# Reading a Nanobody Interface, One Change at a Time

The surface covered here is a mixed one: a greasy patch of loop and strand beside a helix that carries acidic side chains. It belongs to a DUF971 domain-containing protein from Chloroflexota, and the binder is a nanobody, which reaches its target mainly through three loops. Every structure and every effect on binding below comes from computation; nothing has been measured at the bench.

Target: MTTDQKQTPLDIAIDLKQSEVRIKWQDGHTSVYALDFLRKNCPCALCEEERKKAEATPMYVMSPDLANALGELDPSRPAEKVGQYALQFFWTDGHRSGIYTYAYLRQLG

Starting binder: QVQLVESGGGLVQAGGSLRLSCTASGRTFSVLESAWFRQAPGKEREFLATVEWITDTTYYMDSVKGRFTISRDKGKNTVYLQMDSLKPEDTAVYYCTADDISPPWIRYWGQGTQVTVSS

In silico complex, binder last:
């Protein structure tokens, strides 16, 4: 993954009480992500396919997993670093396949 | 250029098994996530399973859980779908995907391999 200063985290804080993730980047920018926003923007193949279907037809009914995604993390293990390039979040709905690269996170906000 | 190539499809009797393979050809890249989809005639494409390559984390749709197993082999840069207890309703074209870790984070798709399950 890229090691660009814009995409290099200095500090990652997961605030379960405020339901947000905050990342301070090496270039001085700070990103704040609501957990429900992160969940709805999960980059995995399933979530992307469902978003594409929903955009293509307004009457599309999303799978129960996506329709009921609450953006809540497992408090005992909310996230884990994947190498030096990504985070994996452990959602209470059991969805674990979304790996958010730091480049993707920076693109999100 | 990157191409994903599926193989291992074919005709099999109900109750049988097949193992699908998906390998990148052309420029190699580090894979973040691989997935399998299928599309039966006249139906929308259906997600089946995914694996994250570093942590080996998997996820399956209920329709295939317990019957299908996704796995990957980093040494061969290959993802597999082991399909057991096949049913006629599993008849479809099966597609694999692989995500490039590097920007711009392209999700590559294979051209598909036909699986036909006869009763």
């Amino acid at each position: 993954m890229t090691t660009d200063q814009k995409q290099t985290p200095l500090d990652i804080a997961i605030d379960l009480k405020q339901s947000e993730v905050r990342i301070k980047w090496q270039d001085g920018h700070t990103s704040v992500y609501a957990l429900d926003f992160l969940r709805k923007n999960c980059p995995c193949a399933l979530c992307e396919e469902e978003r594409k279907k929903a955009e293509a037809t307004p009457m599309y009914v999303m799978s129960p997993d996506l329709a009921n995604a609450l953006g809540e993390l497992d408090p005992s293990r909310p996230a884990e670093k994947v190498g030096q390039y990504a985070l994996q979040f452990f959602w209470t709905d059991g969805h674990r396949s979304g790996i958010y690269t730091y480049a993707y996170l920076r693109q999100l906000g | 250029q990157v191409q994903l190539v599926e193989s291992g499809g074919g005709l099999v009797q109900a109750g049988g098994s097949l193992r699908l393979s998906c390998t990148a050809s052309g420029r190699t890249f580090s894979v973040l996530e691989s997935a399998w989809f299928r599309q039966a005639p006249g139906k929308e494409r259906e997600f089946l399973a995914t694996v994250e390559w570093i942590t080996d984390t998997t996820y399956y749709m209920d329709s295939v859980k317990g019957r299908f197993t996704i796995s990957r082999d980093k040494g061969k840069n290959t993802v597999y779908l082991q399909m057991d207890s096949l049913k006629p309703e599993d008849t479809a074209v099966y597609y694999c995907t692989a995500d490039d870790i590097s920007p711009p984070w392209i999700r590559y798709w294979g051209q598909g391999t036909q699986v036909t399950v006869s009763s």

Numbering is sequential along each chain, so it may differ from antibody schemes. On the target, Ile99 and Val82 offer greasy contacts, Cys44, Ala45 and Leu46 form a small nonpolar stretch, and Glu48 and Glu49 supply negative charge. In the starting model, the binder's Leu32 meets Ile99, Glu33 reaches Ala45, and Arg45 and Arg107 pair with Glu49 and Glu48. Each round changes the incumbent, the best design so far.

## 1. Leu32 to Ile, Tyr59 to Pro, Ile101 to Glu

In the binder's first loop, Leu32 rests against target Ile99. In the second, Tyr59 covers Leu46 and hydrogen-bonds to Asp65, and in the third, Ile101 touches Tyr85. The trio is computed to be strongly unfavorable, and the incumbent stays. The model finds no placement it trusts, so there are no new contacts to read. Proline lacks tyrosine's ring and hydroxyl, a possible factor, but the changes cannot be separated.

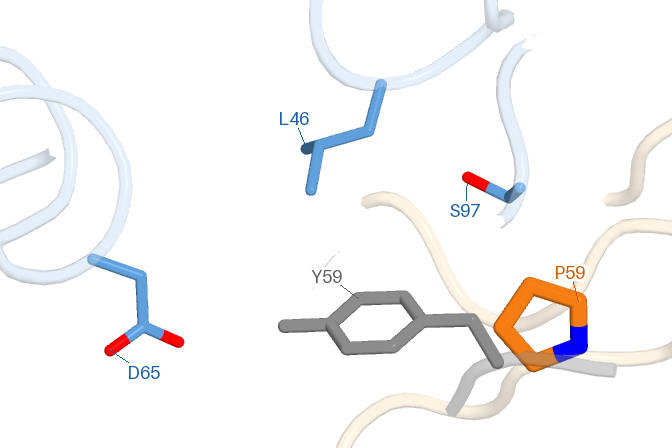
Tyr59 to Pro, with the old side chain in gray, the new one in orange, and target residues Leu46, Asp65 and Ser97 in blue. Dashes in these pictures mark polar contacts in a single prediction; some don't hold up in repeat predictions, and the text doesn't count them.

## 2. Leu32 to Phe, Tyr59 to Thr, Ser102 to Ile

Leu32 and Tyr59 have the same partners as before, while Ser102, in the third loop, has no steady one. The calculation strongly disfavors this set, and the incumbent is kept. Again the binder has no reliable modelled position. Threonine keeps a hydroxyl but loses the aromatic ring, which may matter; blame cannot be assigned to any single change.

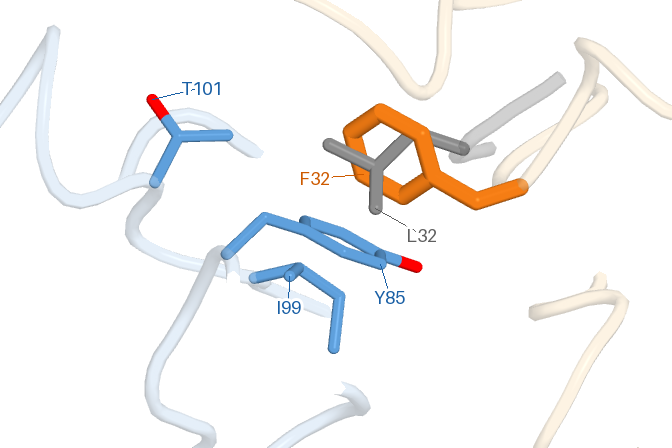
Leu32 to Phe, shown with target residues Tyr85, Ile99 and Thr101.

## 3. Trp105 to Ser, Arg107 to Leu

Both residues sit late in the third loop. Trp105 lies against target Ala103. Arg107 touches Ala45, forms a salt bridge with Glu48, and its side chain hydrogen-bonds to the backbone of Pro43. With both replaced, the binder is far less likely to bind, by the model, and the incumbent remains. No dependable pose emerges. Leucine cannot replace arginine's charge beside Glu48, a likely contributor, though the serine change is entangled with it.

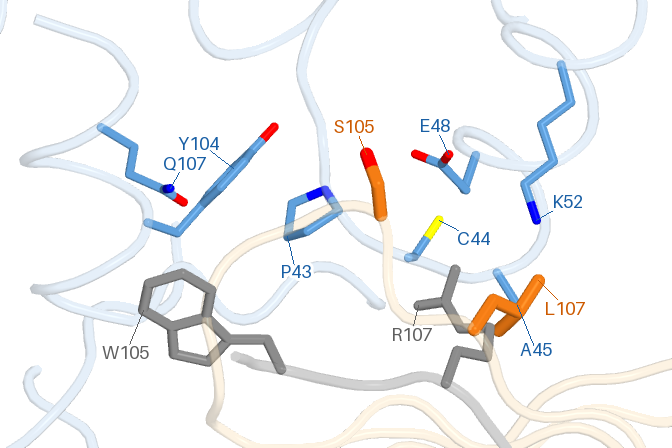
Trp105 to Ser and Arg107 to Leu, shown with target residues Pro43, Cys44, Ala45, Glu48, Lys52, Tyr104 and Gln107.

## 4. Trp105 to His

Trp105 returns to the test alone, starting from its contact with target Ala103. The histidine version is computed to be favorable and becomes the incumbent. His105 now touches Thr101 and hydrogen-bonds to it, while the binder's Arg107 also gains packing against Glu48. A plausible reading is that a smaller, polar ring suits threonine's hydroxyl better than tryptophan's bulk does.

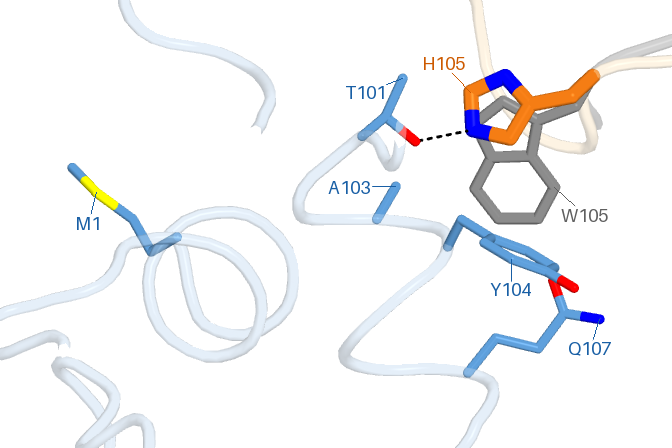
Trp105 to His, shown with target residues Met1, Thr101, Ala103, Tyr104 and Gln107.

## 5. Thr50 to Pro, Glu52 to Asp

These positions belong to the second loop. Thr50 only grazes target Ser97, and Glu52 lies against Ile99. The modelled interaction gets much weaker, so the pair is dropped. No trustworthy pose survives to show why. Proline's rigid ring could disturb the loop, but that is a guess, and aspartate's shorter reach is not tested separately.

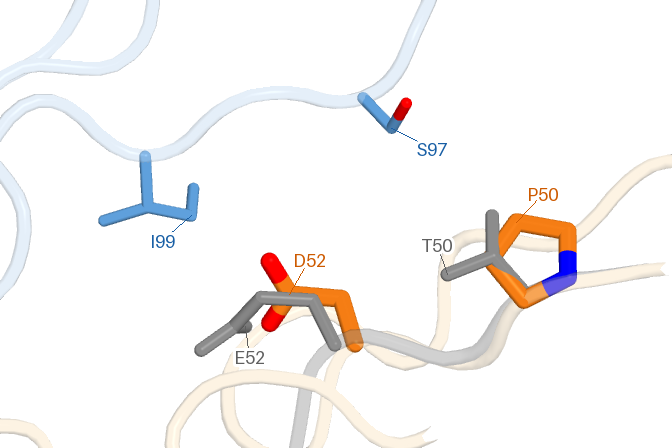
Thr50 to Pro and Glu52 to Asp, shown with target residues Ser97 and Ile99.

## 6. Arg107 to Gly

This round isolates Arg107, which touches target Ala45 and Glu48, bridges to Glu48, and hydrogen-bonds to Pro43's backbone. Glycine is strongly disfavored by the calculation, and the incumbent stands. The model no longer places the binder with confidence. Glycine has no side chain, so it can supply neither the charge nor the reach; that loss probably explains the result in this version of the binder.

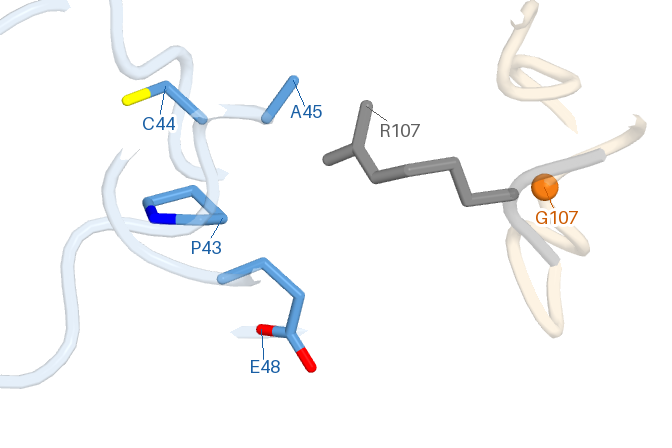
Arg107 to Gly, shown with target residues Pro43, Cys44, Ala45 and Glu48.

## 7. Ile54 to Leu, Asp99 to Lys

Ile54, in the second loop, touches target Val82. Asp99, in the third, has no steady partner. Together the changes make the binder more likely to bind, by the model, and they are carried forward. Leu54 meets both Val82 and Tyr85. Lys99 bridges to Glu48 and hydrogen-bonds to the backbone of Pro43, while Arg107 gives up its own bond there and its packing on Glu48. Swapping a negative charge for a positive one near Glu48 makes sense, but the pair's shares remain unknown.

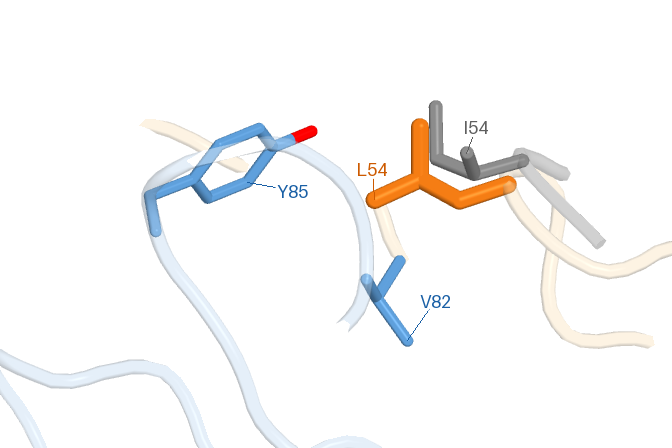
Ile54 to Leu, shown with target residues Val82 and Tyr85.

## 8. Glu52 to Arg, Thr57 to Gln, Tyr59 to Arg

All three lie in the second loop. Glu52 touches target Ser97 and Ile99; Thr57 hydrogen-bonds to Gln88 and touches Arg96; Tyr59 covers Leu46 and bonds to Asp65. The set is computed to be very unfavorable and is set aside. Yet Arg52 bonds to Gln88 and to Arg96's backbone, Gln57 keeps its bond to Gln88, and Arg59 bridges to Asp65 and bonds to His95. Meanwhile, the binder's Glu33 loses its packing on Cys44 and Ala45. New polar contacts evidently need not pay for themselves, and crowding positive charge near Arg96 may be one cost.

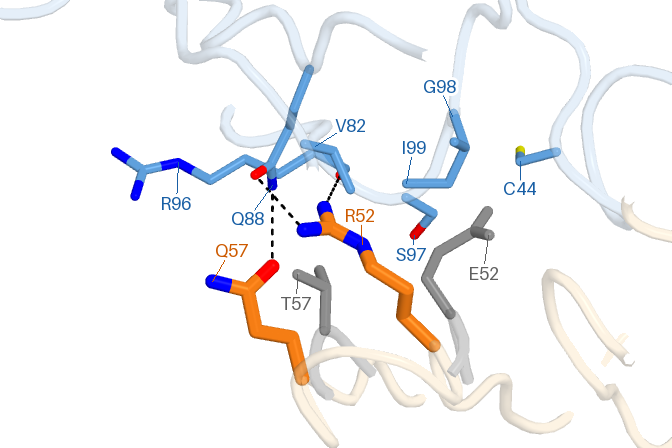
Glu52 to Arg and Thr57 to Gln, shown with target residues Cys44, Val82, Gln88, Arg96, Ser97, Gly98 and Ile99.

## 9. His105 to Leu

His105 touches target Thr101 and hydrogen-bonds to it. Leucine, tested alone, leaves the modelled interaction weaker, and the incumbent holds. Leu105 turns to Tyr104 instead. The likely reason is simple: a purely greasy side chain cannot make the hydrogen bond.

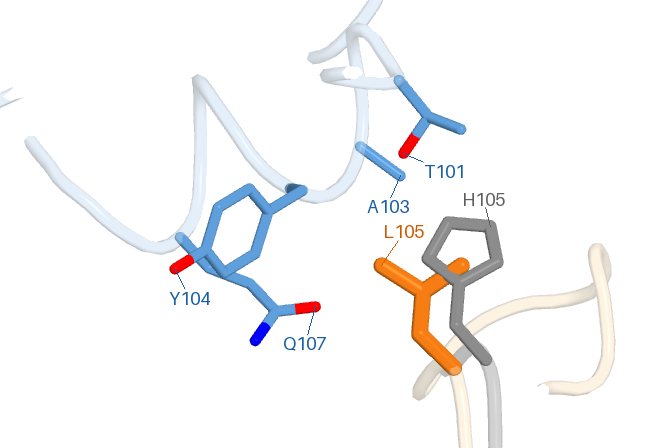
His105 to Leu, shown with target residues Thr101, Ala103, Tyr104 and Gln107.

## 10. Thr55 to Val, Thr97 to Lys, Ile106 to Pro

Thr55, in the second loop, touches target Val82. Thr97 and Ile106, in the third, have no steady partners. The calculation favors the combination, which becomes the incumbent. Val55 reaches both Val82 and Ile99, and Lys97 takes over the bridge to Glu48 from Lys99. Pro106 still touches nothing steadily. Greasy valine against greasy neighbors and lysine against glutamate are both sensible matches, though neither is proven to drive the gain.

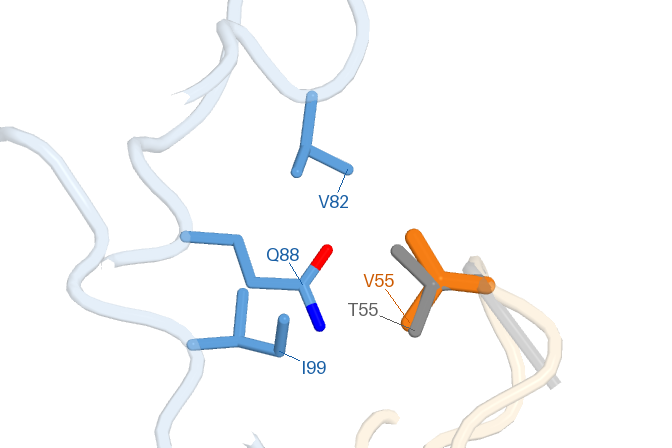
Thr55 to Val, shown with target residues Val82, Gln88 and Ile99.

## 11. Val55 to Phe, Lys99 to Arg

Val55 sits between target Val82 and Ile99, and Lys99 hydrogen-bonds to Pro43's backbone. This pair is far less likely to bind, by the model, so the incumbent is retained. Phe55 touches Val82 and Gln88 but leaves Ile99; Arg99 shifts its bond to the backbone of Ile99. Phenylalanine's extra size may fit poorly, but the two effects are mixed.

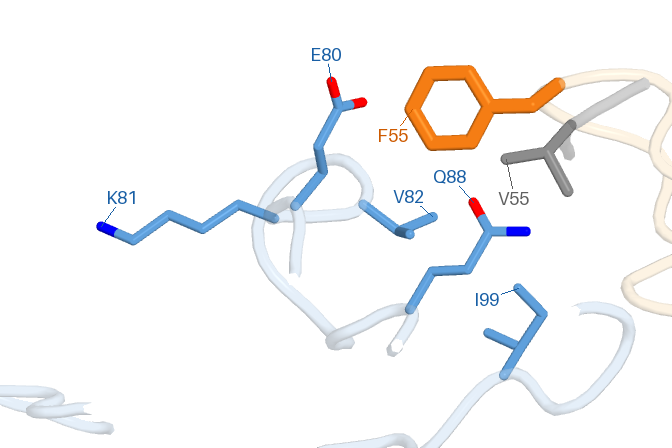
Val55 to Phe, shown with target residues Glu80, Lys81, Val82, Gln88 and Ile99.

## 12. Val55 to Thr, Lys97 to Thr, His105 to Trp

Val55 contacts target Val82 and Ile99, Lys97 bridges to Glu48, and His105 bonds to Thr101. Reverting all three is computed to be highly unfavorable, and none is kept. Thr55 holds only Val82, Thr97 touches nothing steadily, and Trp105 moves to Ala103, Tyr104 and Gln107. Lys99 does bridge to Glu48, so that charge pairing is not lost altogether. Trading away the Thr101 hydrogen bond is a plausible part of the cost.

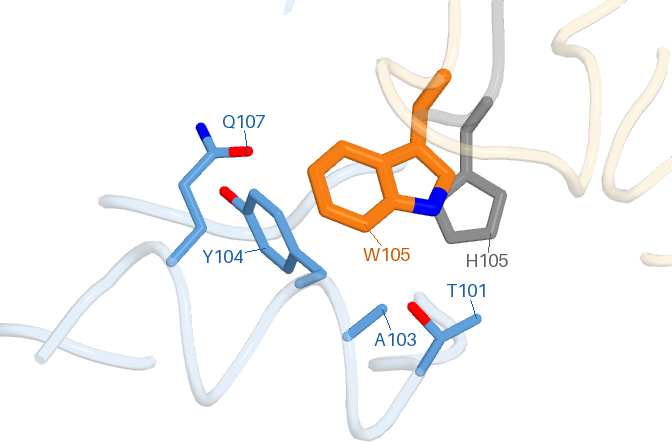
His105 to Trp, shown with target residues Thr101, Ala103, Tyr104 and Gln107.

## 13. Val55 to Asp, Lys99 to Val

The starting contacts are Val55 with target Val82 and Ile99, and Lys99 with Pro43's backbone. The modelled interaction gets weaker, and the incumbent stays. Asp55 hydrogen-bonds to Gln88 instead, while Val99 finds no steady partner. A charged group is a poor match for a greasy pocket, which may contribute alongside the lost lysine.

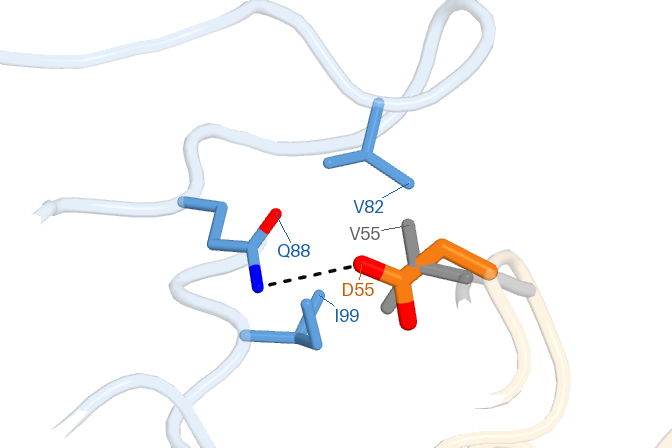
Val55 to Asp, shown with target residues Val82, Gln88 and Ile99.

## 14. Leu54 to Asp, Arg107 to Ile

Leu54 touches target Val82, and Arg107 bridges to Glu48. The calculation sees essentially no difference, so the incumbent is unchanged. Asp54 hydrogen-bonds to Tyr85, and Ile107 merely grazes Glu48, but Lys99 now bridges to that glutamate. This lysine may cover for the missing arginine, support that was absent when Arg107 became glycine.

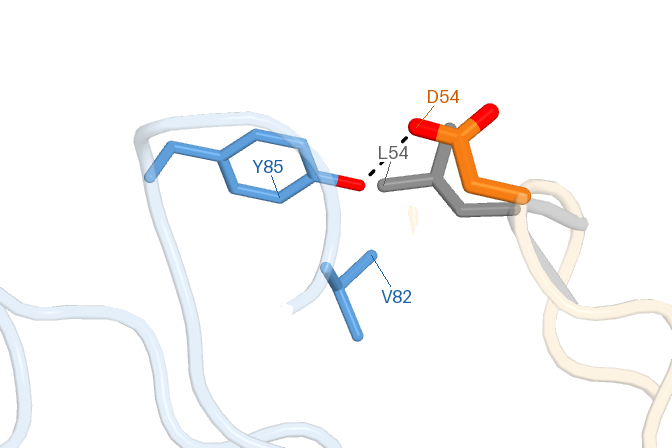
Leu54 to Asp, shown with target residues Val82 and Tyr85.

## 15. Leu32 to His, Tyr59 to Val

Leu32 rests on target Ile99, and Tyr59 on Leu46. The pair is disfavored by the calculation and goes no further. His32 hardly meets Ile99, and Val59 brushes Ser97 rather than covering Leu46. Thr57 also loses its bond to Gln88. Valine's smaller surface may be one reason, but histidine's part is unresolved.

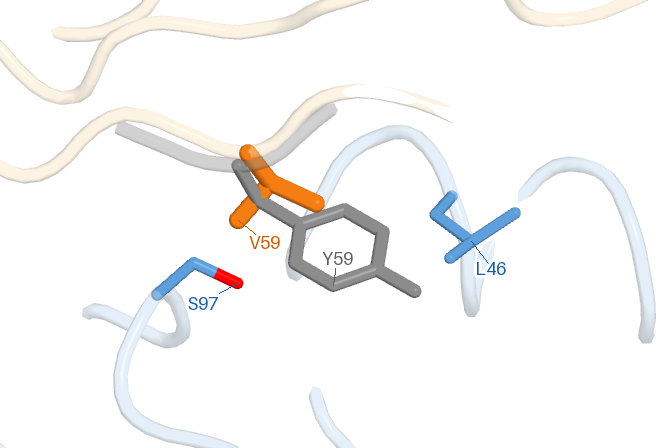
Tyr59 to Val, shown with target residues Leu46 and Ser97.

## 16. Glu33 to Leu

Glu33, in the first loop, touches target Cys44 and Ala45, and its side chain hydrogen-bonds to Ala45's backbone. Leucine alone is computed to be very unfavorable; the incumbent remains. Leu33 keeps only Cys44. Lys99 gains a bridge to Glu48, but this does not rescue the prediction. Leucine cannot make the lost hydrogen bond, the probable cause.

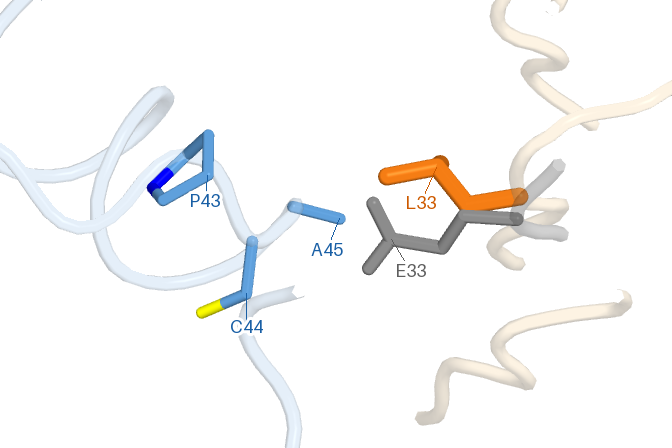
Glu33 to Leu, shown with target residues Pro43, Cys44 and Ala45.

## 17. Val31 to Ile

Val31, also in the first loop, has no steady target contact. The change is predicted to be neutral, and the incumbent is kept. Ile31 has no steady contact either, which fits the flat result.

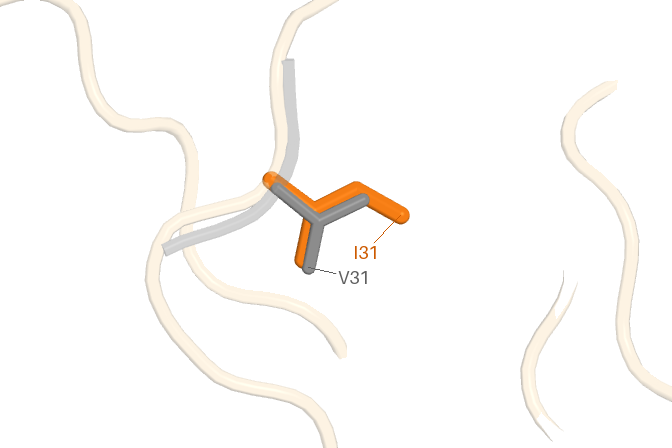
Val31 to Ile, with no target residue close enough to be drawn.

## 18. Leu32 to Glu, Glu33 to Asp, Tyr59 to Trp

Leu32 meets target Ile99, Glu33 holds Ala45, and Tyr59 covers Leu46. The trio is much less likely to bind, by the model, and is rejected. Glu32 just skims Ile99 and Thr101, Asp33 has no steady contact, and Trp59 swings to Asp65, Gly94 and His95. His105 loses its bond to Thr101 as well. Aspartate is shorter than glutamate, which may explain the lost grip on Ala45, but not the whole result.

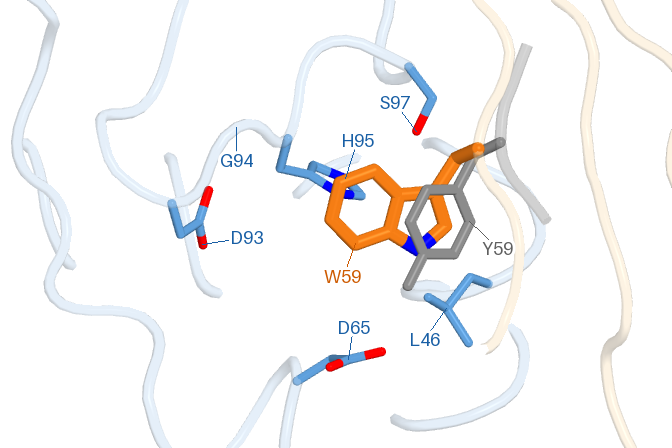
Tyr59 to Trp, shown with target residues Leu46, Asp65, Asp93, Gly94, His95 and Ser97.

## 19. Leu54 to Ile, Val55 to Thr, His105 to Trp

Leu54 touches target Val82, Val55 touches Val82 and Ile99, and His105 bonds to Thr101. The calculation strongly disfavors the set, leaving the incumbent in place. Ile54 and Thr55 keep Val82, but Thr55 misses Ile99, and Trp105 sits on Ala103 and Tyr104. Losing the polar match at Thr101 is again a reasonable suspect, not an isolated cause.

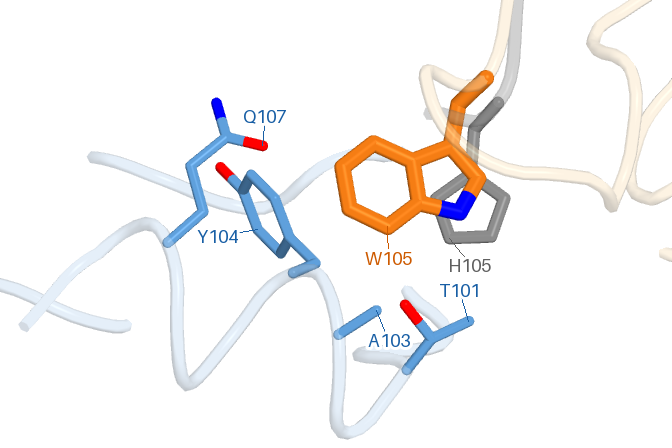
His105 to Trp, shown with target residues Thr101, Ala103, Tyr104 and Gln107.

## The best design

The overall best is the design from round 10. It carries Leu54, Val55, Lys97, Lys99, His105 and Pro106, and is predicted to bind far better than the starting nanobody.

Final binder: QVQLVESGGGLVQAGGSLRLSCTASGRTFSVLESAWFRQAPGKEREFLATVEWLVDTTYYMDSVKGRFTISRDKGKNTVYLQMDSLKPEDTAVYYCKAKDISPPHPRYWGQGTQVTVSS

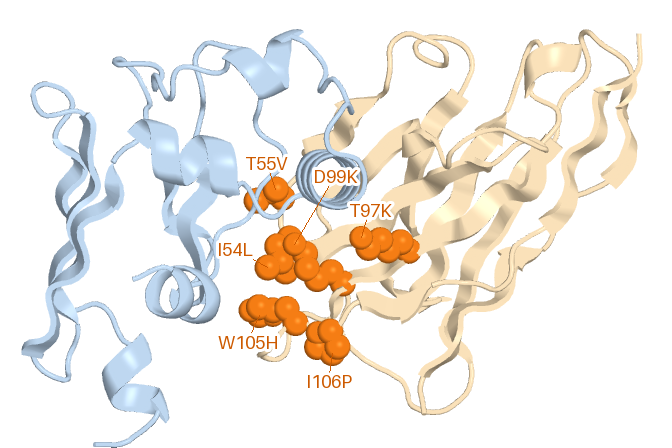
The whole final complex, with the target in pale blue, the binder in pale orange, and side chains that differ from the start as orange spheres.

## What this target wants from a binder

The clearest lessons come from changes made alone. The predictions favor histidine at position 105, where it can hydrogen-bond to target Thr101; tryptophan and leucine each do worse there. They favor glutamate at 33, whose side chain holds Ala45's backbone, and leucine is a poor substitute.

Facing Glu48, the predictions favor positive charge. Arg107 cannot become glycine in the early binder, yet isoleucine is tolerated later alongside another change, when lysines sit nearby. Lys97 and Lys99 arrive in favorable combinations, so their separate worth is unproven.

Against Val82 and Ile99, a compact greasy side chain such as Val55 looks best; threonine, phenylalanine and aspartate all appear in weaker combinations. Leu54 also suits Val82, though aspartate there is tolerated in one pair. Leu32 and Tyr59 are best left alone, since every set that alters them fares worse, but no change at either is tested by itself. Position 31 seems free to vary.

The main things to avoid are losing the hydrogen bonds to Thr101 and Ala45, leaving Glu48 without a positive partner, and assuming that added polar contacts must improve the predicted binding.